# Fitting two helices to a tick protein

An exposed patch of beta strands poses an awkward chemical problem. Greasy side chains sit among polar ones and bare backbone groups, so a binder has to cover the former while compensating the latter for the water it displaces. Our target, a putative reeler protein from Ixodes ticks, presents such a patch, bordered by loops.

Target sequence: MVPRAATLSAMLLLWVGLCNGHATGADDEACKDLYPSHGYEAKSAAEGYAEGYRLVQDKMDYKPNDIITVTLYTVGPPFKAFLIKAFDEDEKDVGQFVQLGAHSRLMPNCSAVTHTHPEEKTNILAHWRAPKDRRGKVHFKATVLKDFYTFYHAMPSTLPEEA

The starting design is a 78-residue minibinder that meets it with its first and third helices.

Starting sequence: SEEEEELSPYEAAEYMLDLFQKYMKKDGGSEKLKRKFIKLVKDWYKAVVANADEDEKELTKANAKSSFKLMLLIAKNQ

This is the structural model for those sequences.
């Protein structure tokens, strides 16, 4: 059931729309410092928690190939965009995110996951996989965009007992 | 033609959480709603594990278990 009347023009317009700005997620430059490429009001991690945003990981210690789930959720207003990045004990990239929910895409060039569309969200479930040949401790940081102009920078994760 | 797209287990989990949070705000934090949601999350976990392909069973179980734990945490904190 493939329509033969599909036009290159319609496909190109769809492609251009998908490439506009950050509608489909943060670019690779955001991976370095967790800053979005736009936004006028950088708020602190503490302000993000005060706003009601929460970043929780299910455990900190990993063995080779372990799966650790991370959730970004809100008890306050929704958020439109996010970037979640994994860090080892030396603050370096570690592991890789695996298949996720509806609102997320992988950033394979760093150990990070971002939004697919800038629609309002209330929760994200993401799965991180540990390297196959290491053990250690992992933590996560999230930058959260409440809207185009307002973001909360580098909110550190907590454990379930601290949440 | 229109085909109903099947939700992945994790898309379904996010929708369940979204509806739960919406109705908890509307009901002012009902304990009855919270208990019903916890039961739903347990049923979700069982279904995900039961329907996993044999060659992906271990990864599916690990992902579902981790997600289950955090879904209960979110419910507790609502």
């Amino acid at each position: 059931m493939v329509p033969r009347a599909a036009t290159l023009s319609a496909m190109l317009l769809l492609w251009v729309g998908l490439c506009n700005g950050h509608a489909t997620g943060a670019d690779d430059e955001a991976c370095k410092d967790l800053y979005p490429s736009h936004g006028y009001e950088a708020k602190s991690a503490a302000e993000g928690y005060a706003e009601g945003y929460r970043l929780v990981q299910d455990k900190m210690d990993y063995k080779p190939n372990d799966i650790i789930t991370v959730t970004l959720y809100t008890v306050g207003p929704p958020f439109k965009a996010f970037l979640i990045k994994a860090f080892d004990e030396d603050e370096k990239d570690v592991g890789q995110f695996v298949q996720l929910g509806a609102h997320s895409r992988l950033m394979p060039n760093c150990s990070a996951v971002t939004h697919t569309h800038p629609e309002e969200k209330t929760n994200i479930l993401a799965h991180w996989r540990a390297p196959k040949d290491r053990r250690g401790k992992v933590h996560f940081k999230a930058t959260v965009l409440k809207d185009f102009y307002t973001f909360y920078h580098a909110m550190p994760s907590t454990l379930p007992e601290e949440a | 033609s229109e085909e109903e797209e099947e939700l992945s287990p994790y898309e379904a989990a996010e929708y369940m959480l979204d509806l739960f949070q919406k109705y908890m705000k509307k009901d002012g934090g009902s304990e009855k709603l919270k208990r019903k949601f916890i039961k739903l999350v347990k049923d979700w976990y069982k279904a995900v594990v039961a329907n996993a392909d044999e060659d992906e069973k271990e990864l599916t179980k690990a992902n579902a278990k981790s997600s289950f734990k955090l879904m209960l945490l979110i419910a507790k904190n609502q």

All structures and outcomes here are computed, not measured, with each change judged from a predicted interface. Each round makes one or more replacements in the baseline, the best binder so far.

## The ends of the contact helices

Round 1. Leu73, near the end of the binder's third helix, rests against the target's Val56, Pro160 and Ala163. Could changing leucine 73 to valine weaken the interaction?

Prediction: Unlikely; it should strengthen it. Of those partners, Val73 keeps only Pro160, while binder Leu70 gains target Gln57. A shorter side chain may let the helix settle more comfortably. Val73 joins the baseline.

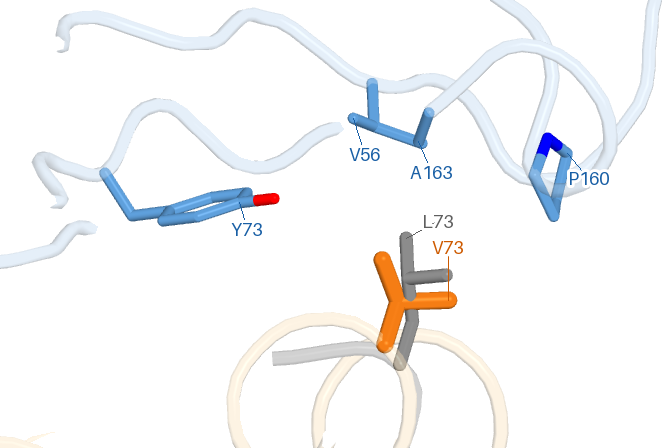
Leucine 73 to valine near target Val56, Tyr73, Pro160 and Ala163, with the old side chain gray, the new one orange and target residues blue. Throughout, dashed lines are the polar contacts of just the one model drawn; the text follows the consensus of the predictions, so the two can differ.

Round 2. Binder Tyr10, early in the first helix, leans on target His127, and binder Asn63, in the third, on target Ile67. Is the interaction likely to be reinforced by changing tyrosine 10 to leucine and asparagine 63 to alanine?

Prediction: Yes, likely reinforced. Leu10 lies against the target's Leu100, Gly101 and Leu125, and Ala63 meets its His127. Leucine plausibly suits that nonpolar patch, though either replacement could be responsible. Both carry forward.

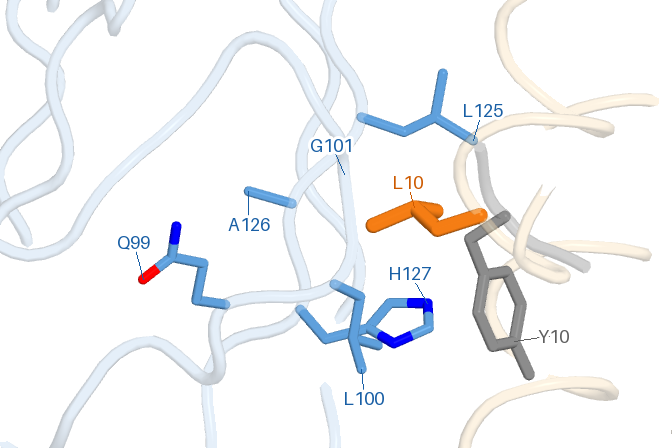
Tyrosine 10 to leucine, with target Leu100, Gly101, Leu125 and His127.

## Along the third helix and its adjoining loop

Round 3. Binder Leu70 spans the target's Val56, Asp58, Thr69, Val70 and Thr71, while binder Ile74 touches target Tyr73. Does the binder bind better with leucine 70 to methionine and isoleucine 74 to tyrosine?

Prediction: No, worse. Met70 picks up target Gln57 but leaves Val70 and Thr71, and Tyr74 finds no new partner. Poorer coverage of the strand or extra bulk could be the cause. The baseline stands.

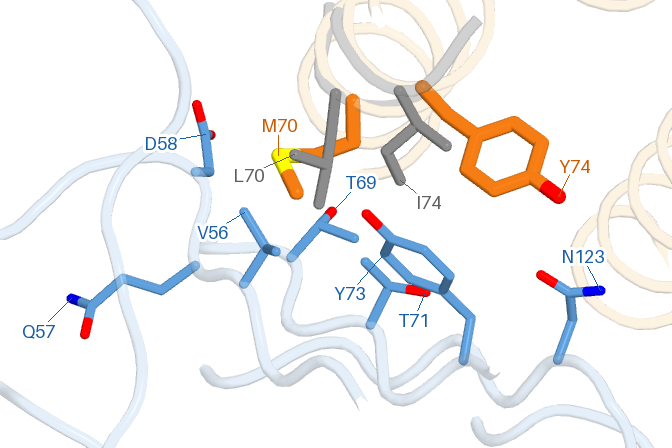
Leucine 70 to methionine and isoleucine 74 to tyrosine, with target Val56, Asp58, Thr69, Thr71 and Tyr73.

Round 4. Glu56 sits in a binder loop, without lasting contact with the target. True or false: changing glutamate 56 to aspartate would boost affinity.

Prediction: False; affinity goes down sharply. The variant cannot be placed reliably on the target and is dropped. The contacts do not explain why.

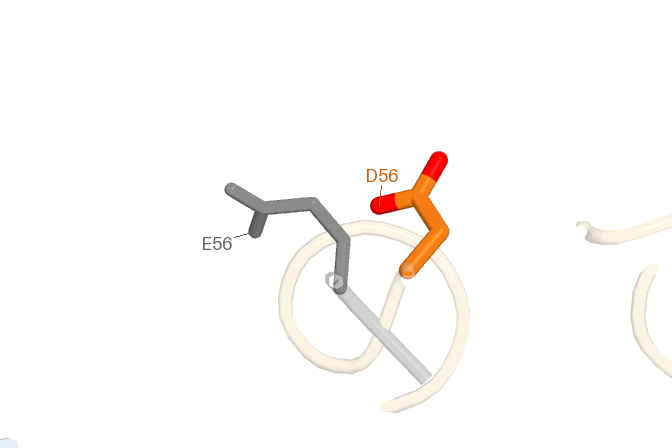
Glutamate 56 to aspartate, laid onto the earlier design's pose, with no target residue close enough to draw.

Round 5. Back on the third helix, binder Ile74 rests on the ring of target Tyr73. Is it correct to say that the isoleucine 74 to valine variant outperforms the baseline in binding?

Prediction: Correct, by a wide margin. Val74 keeps the ring contact, and distant binder Leu10 gains target Gln99, Ala126 and His127. Trimming a carbon may let the whole binder seat better. Val74 is kept.

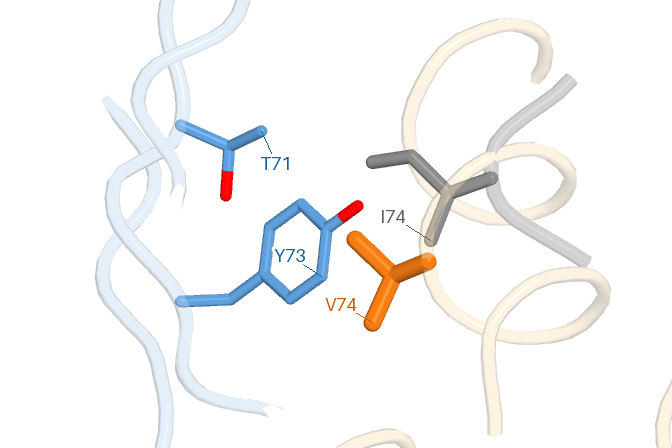
Isoleucine 74 to valine beside target Thr71 and Tyr73.

## The face of the first helix

Round 6. Binder Leu10 now nestles among the target's Gln99, Leu100, Leu125, Ala126 and His127. If we change leucine 10 to tryptophan, do we lose affinity?

Prediction: Yes, affinity falls. Trp10 retains only Leu100 and His127 from that group, and binder Glu14 loses its hydrogen bond to the backbone of target Ala102. The broad ring probably cannot tuck in as leucine does. Leu10 stays.

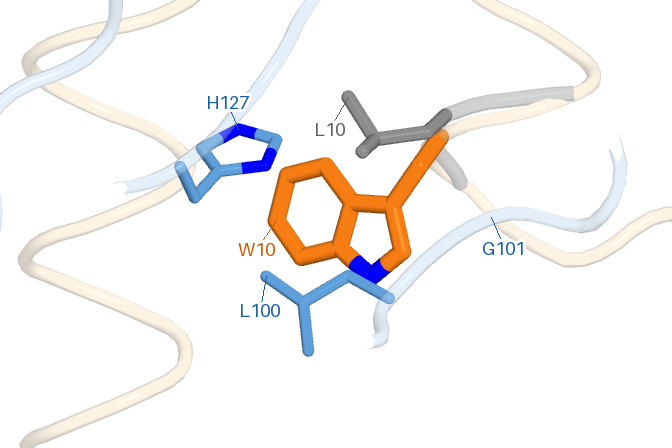
Leucine 10 to tryptophan, with the old binder laid onto the new pose near target Leu100, Gly101 and His127.

Round 7. Binder Glu14 touches target Gly101, Ile124 and Leu125 and hydrogen-bonds to the target backbone at Ala102 and Leu125. Its own backbone bonds to target Asn123. Could changing glutamate 14 to tyrosine weaken the interaction?

Prediction: Yes, it likely weakens it greatly. Tyr14 lies against target His103 and Asn123, with those hydrogen bonds gone. A carboxylate can accept bonds from several backbone NH groups, a role tyrosine seems unable to fill here. Glu14 remains.

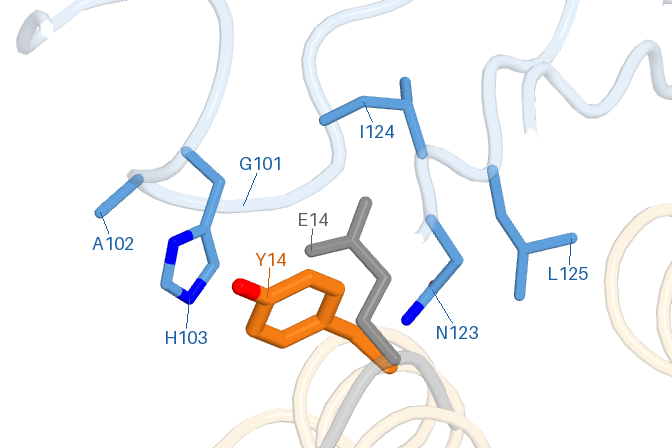
Glutamate 14 to tyrosine among target Gly101, Ala102, His103, Asn123, Ile124 and Leu125.

Round 8. One turn along, binder Asp18 hydrogen-bonds to target Thr122. Is the interaction likely to be reinforced by changing aspartate 18 to glutamine?

Prediction: No, likely undermined. Gln18 only grazes target Thr122 and Asn123, and new hydrogen bonds from binder Ser8 and Glu11 do not compensate. The short, charged aspartate probably meets the threonine better, and it stays.

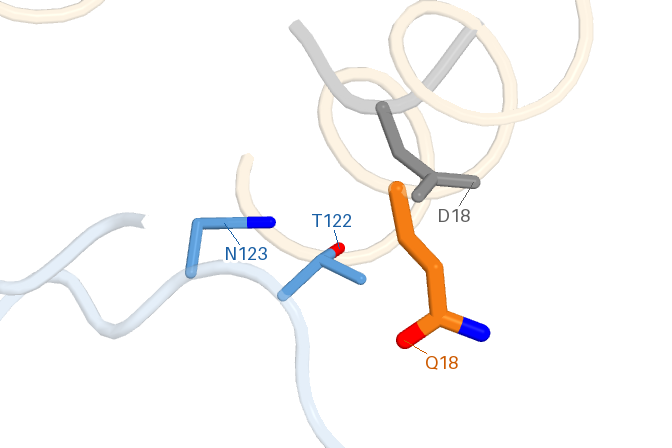
Aspartate 18 to glutamine beside target Thr122 and Asn123.

## The nonpolar contacts across both helices

Round 9. Binder Leu10 occupies the patch around target Leu100 and Leu125, while binder Leu70 bridges the target strands carrying Val56 and Thr69. Does the binder bind better with leucine 10 to tyrosine and leucine 70 to alanine?

Prediction: No, much worse. Tyr10 reaches only target Leu100 and His127, and Ala70 only target Thr69. Thinner packing at both sites is the likely cause, though their shares cannot be separated. Neither replacement is kept.

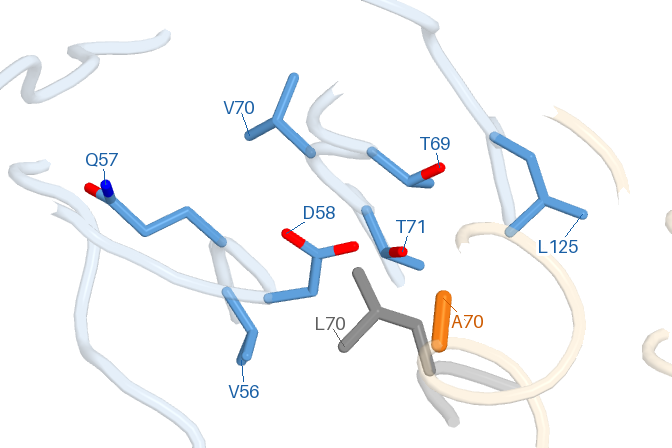
Leucine 70 to alanine over target Val56, Gln57, Asp58, Thr69, Val70 and Thr71.

Round 10. Binder Val74 sits against target Tyr73. True or false: changing valine 74 to tryptophan would boost affinity.

Prediction: False; affinity drops steeply. Trp74 keeps that contact and even hydrogen-bonds to target Asn123, but binder Leu10, Glu11 and Glu14 all lose some packing. Bulk here may lever the first helix out of position, consistent with valine's advantage over isoleucine. Val74 stays.

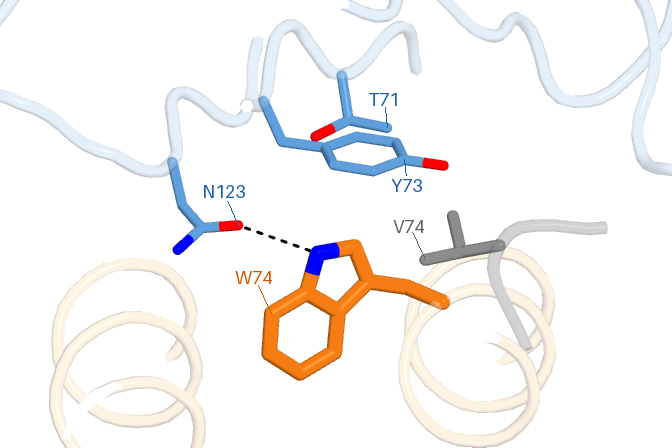
Valine 74 to tryptophan near target Thr71, Tyr73 and Asn123.

Round 11. Binder Leu17, in the first helix, covers target Asn123 and Leu125. Is it correct to say that the leucine 17 to threonine variant outperforms the baseline?

Prediction: Incorrect; it underperforms badly. Thr17 still touches target Asn123 but no longer Leu125. It is probably too short and polar to cover that greasy side chain, and the baseline keeps Leu17.

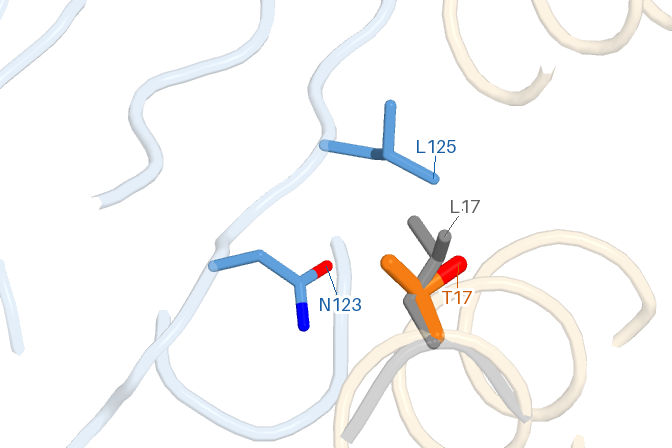
Leucine 17 to threonine beside target Asn123 and Leu125.

## The polar contacts along the strands and loops

Round 12. In the third helix, binder Ser66 hydrogen-bonds to target Asp58 and to both the side chain and backbone of target Thr69. Binder Asn77 just brushes target Tyr73 and Val75. If we change serine 66 to tyrosine and asparagine 77 to glutamine, do we lose affinity?

Prediction: Yes, affinity falls a long way. No dependable bound arrangement emerges, and both replacements are discarded. A large ring in serine's place is the natural suspect, but this pair cannot establish that.

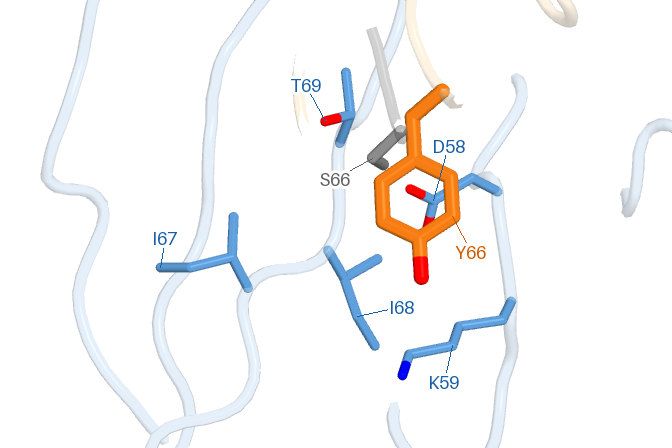
Serine 66 to tyrosine near target Asp58, Lys59, Ile67, Ile68 and Thr69.

Round 13. The baseline still has Ser66 linking target Asp58 and Thr69. Could changing serine 66 to methionine, alone, weaken the interaction?

Prediction: Yes, it likely weakens it severely. Again the binder finds no trustworthy placement, and this time position 66 is isolated. Methionine and tyrosine probably both crowd a spot suited to a small hydroxyl side chain. Ser66 remains.

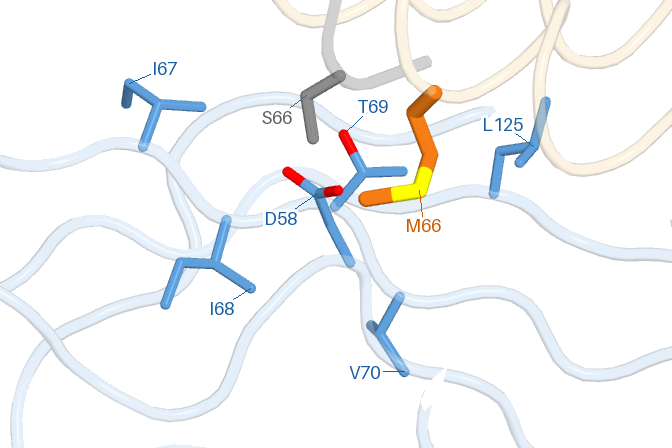
Serine 66 to methionine, laid onto the earlier design's pose near target Asp58, Ile67, Thr69 and Leu125.

Round 14. In the first helix, binder Glu11 rests on target Gly101 and Ala102, and binder Gln21 hydrogen-bonds to the target's Thr122, Asn123 and Thr74 backbone. Is the interaction likely to be reinforced by changing glutamate 11 to glutamine and glutamine 21 to asparagine?

Prediction: No, likely undermined. Gln11 keeps only target Gly101 and Asn21 only target Thr122, while binder Asp18 switches from Thr122 to the target's Asn123. The shorter amide may lack the reach for this network, although Gln11 could also contribute. Neither carries forward.

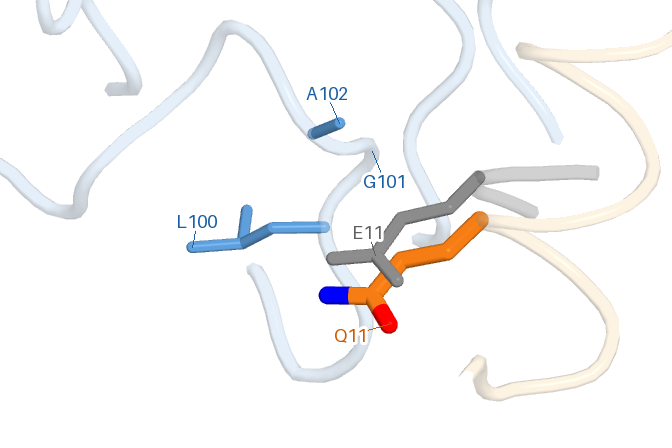
Glutamate 11 to glutamine beside target Leu100, Gly101 and Ala102.

Round 15. In the third helix, binder Ser67 hydrogen-bonds to target Thr69 and His127, while binder Asn77 skims target Tyr73 and Val75. Does the binder bind better with serine 67 to threonine and asparagine 77 to serine?

Prediction: Yes, better. Thr67 preserves serine's bonds, Ser77 remains peripheral, and binder Gln21 adds a bond to the backbone of target Thr122. The unchanged local contacts do not explain the gain or show which replacement matters. Both are kept.

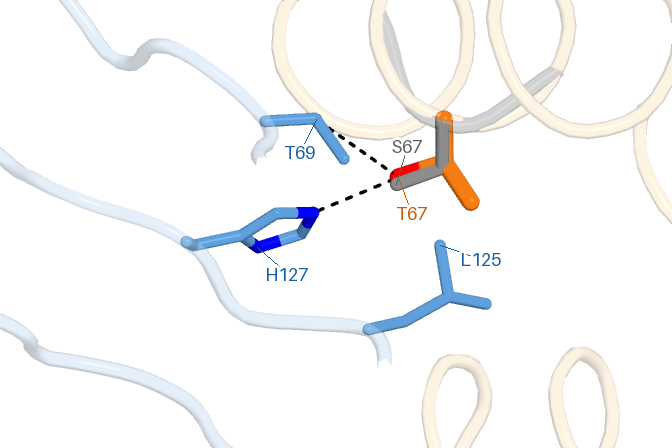
Serine 67 to threonine near target Thr69, Leu125 and His127.

## What this surface wants

The best design carries Leu10, Ala63, Thr67, Val73, Val74 and Ser77, and is predicted to bind far better than the starting one.

Final sequence: SEEEEELSPLEAAEYMLDLFQKYMKKDGGSEKLKRKFIKLVKDWYKAVVANADEDEKELTKAAAKSTFKLMLVVAKSQ

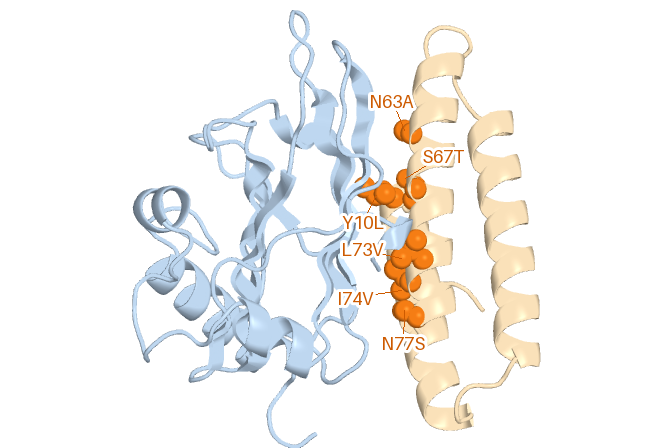
The whole final complex, with the target pale blue, the binder pale orange and side chains that differ from the start as orange spheres.

The predictions favor medium-sized aliphatic side chains for packing. Binder Leu10 fits between target Leu100 and Leu125, binder Leu17 also covers Leu125, and binder Leu70 bridges the strands. Near the end of the third helix, smaller is preferred, with valines at binder positions 73 and 74 facing target Pro160 and Tyr73.

They also favor polar groups with a well-matched reach. In the first helix, Glu14 engages the target backbone, while Asp18 and Gln21 hold the region around target Thr122. In the third, Ser66 and Thr67 offer compact hydroxyl side chains to target Asp58, Thr69 and His127.

They argue against large rings at binder positions 10, 14 and 74, bulk at 66, a longer neutral amide at 18, and a short polar residue at 17. Shortening Gln21 or Leu70 also looks risky, though each is tested only in a pair. Finally, they favor keeping binder Glu56 over aspartate, a reminder that a residue with no stable contact can still matter.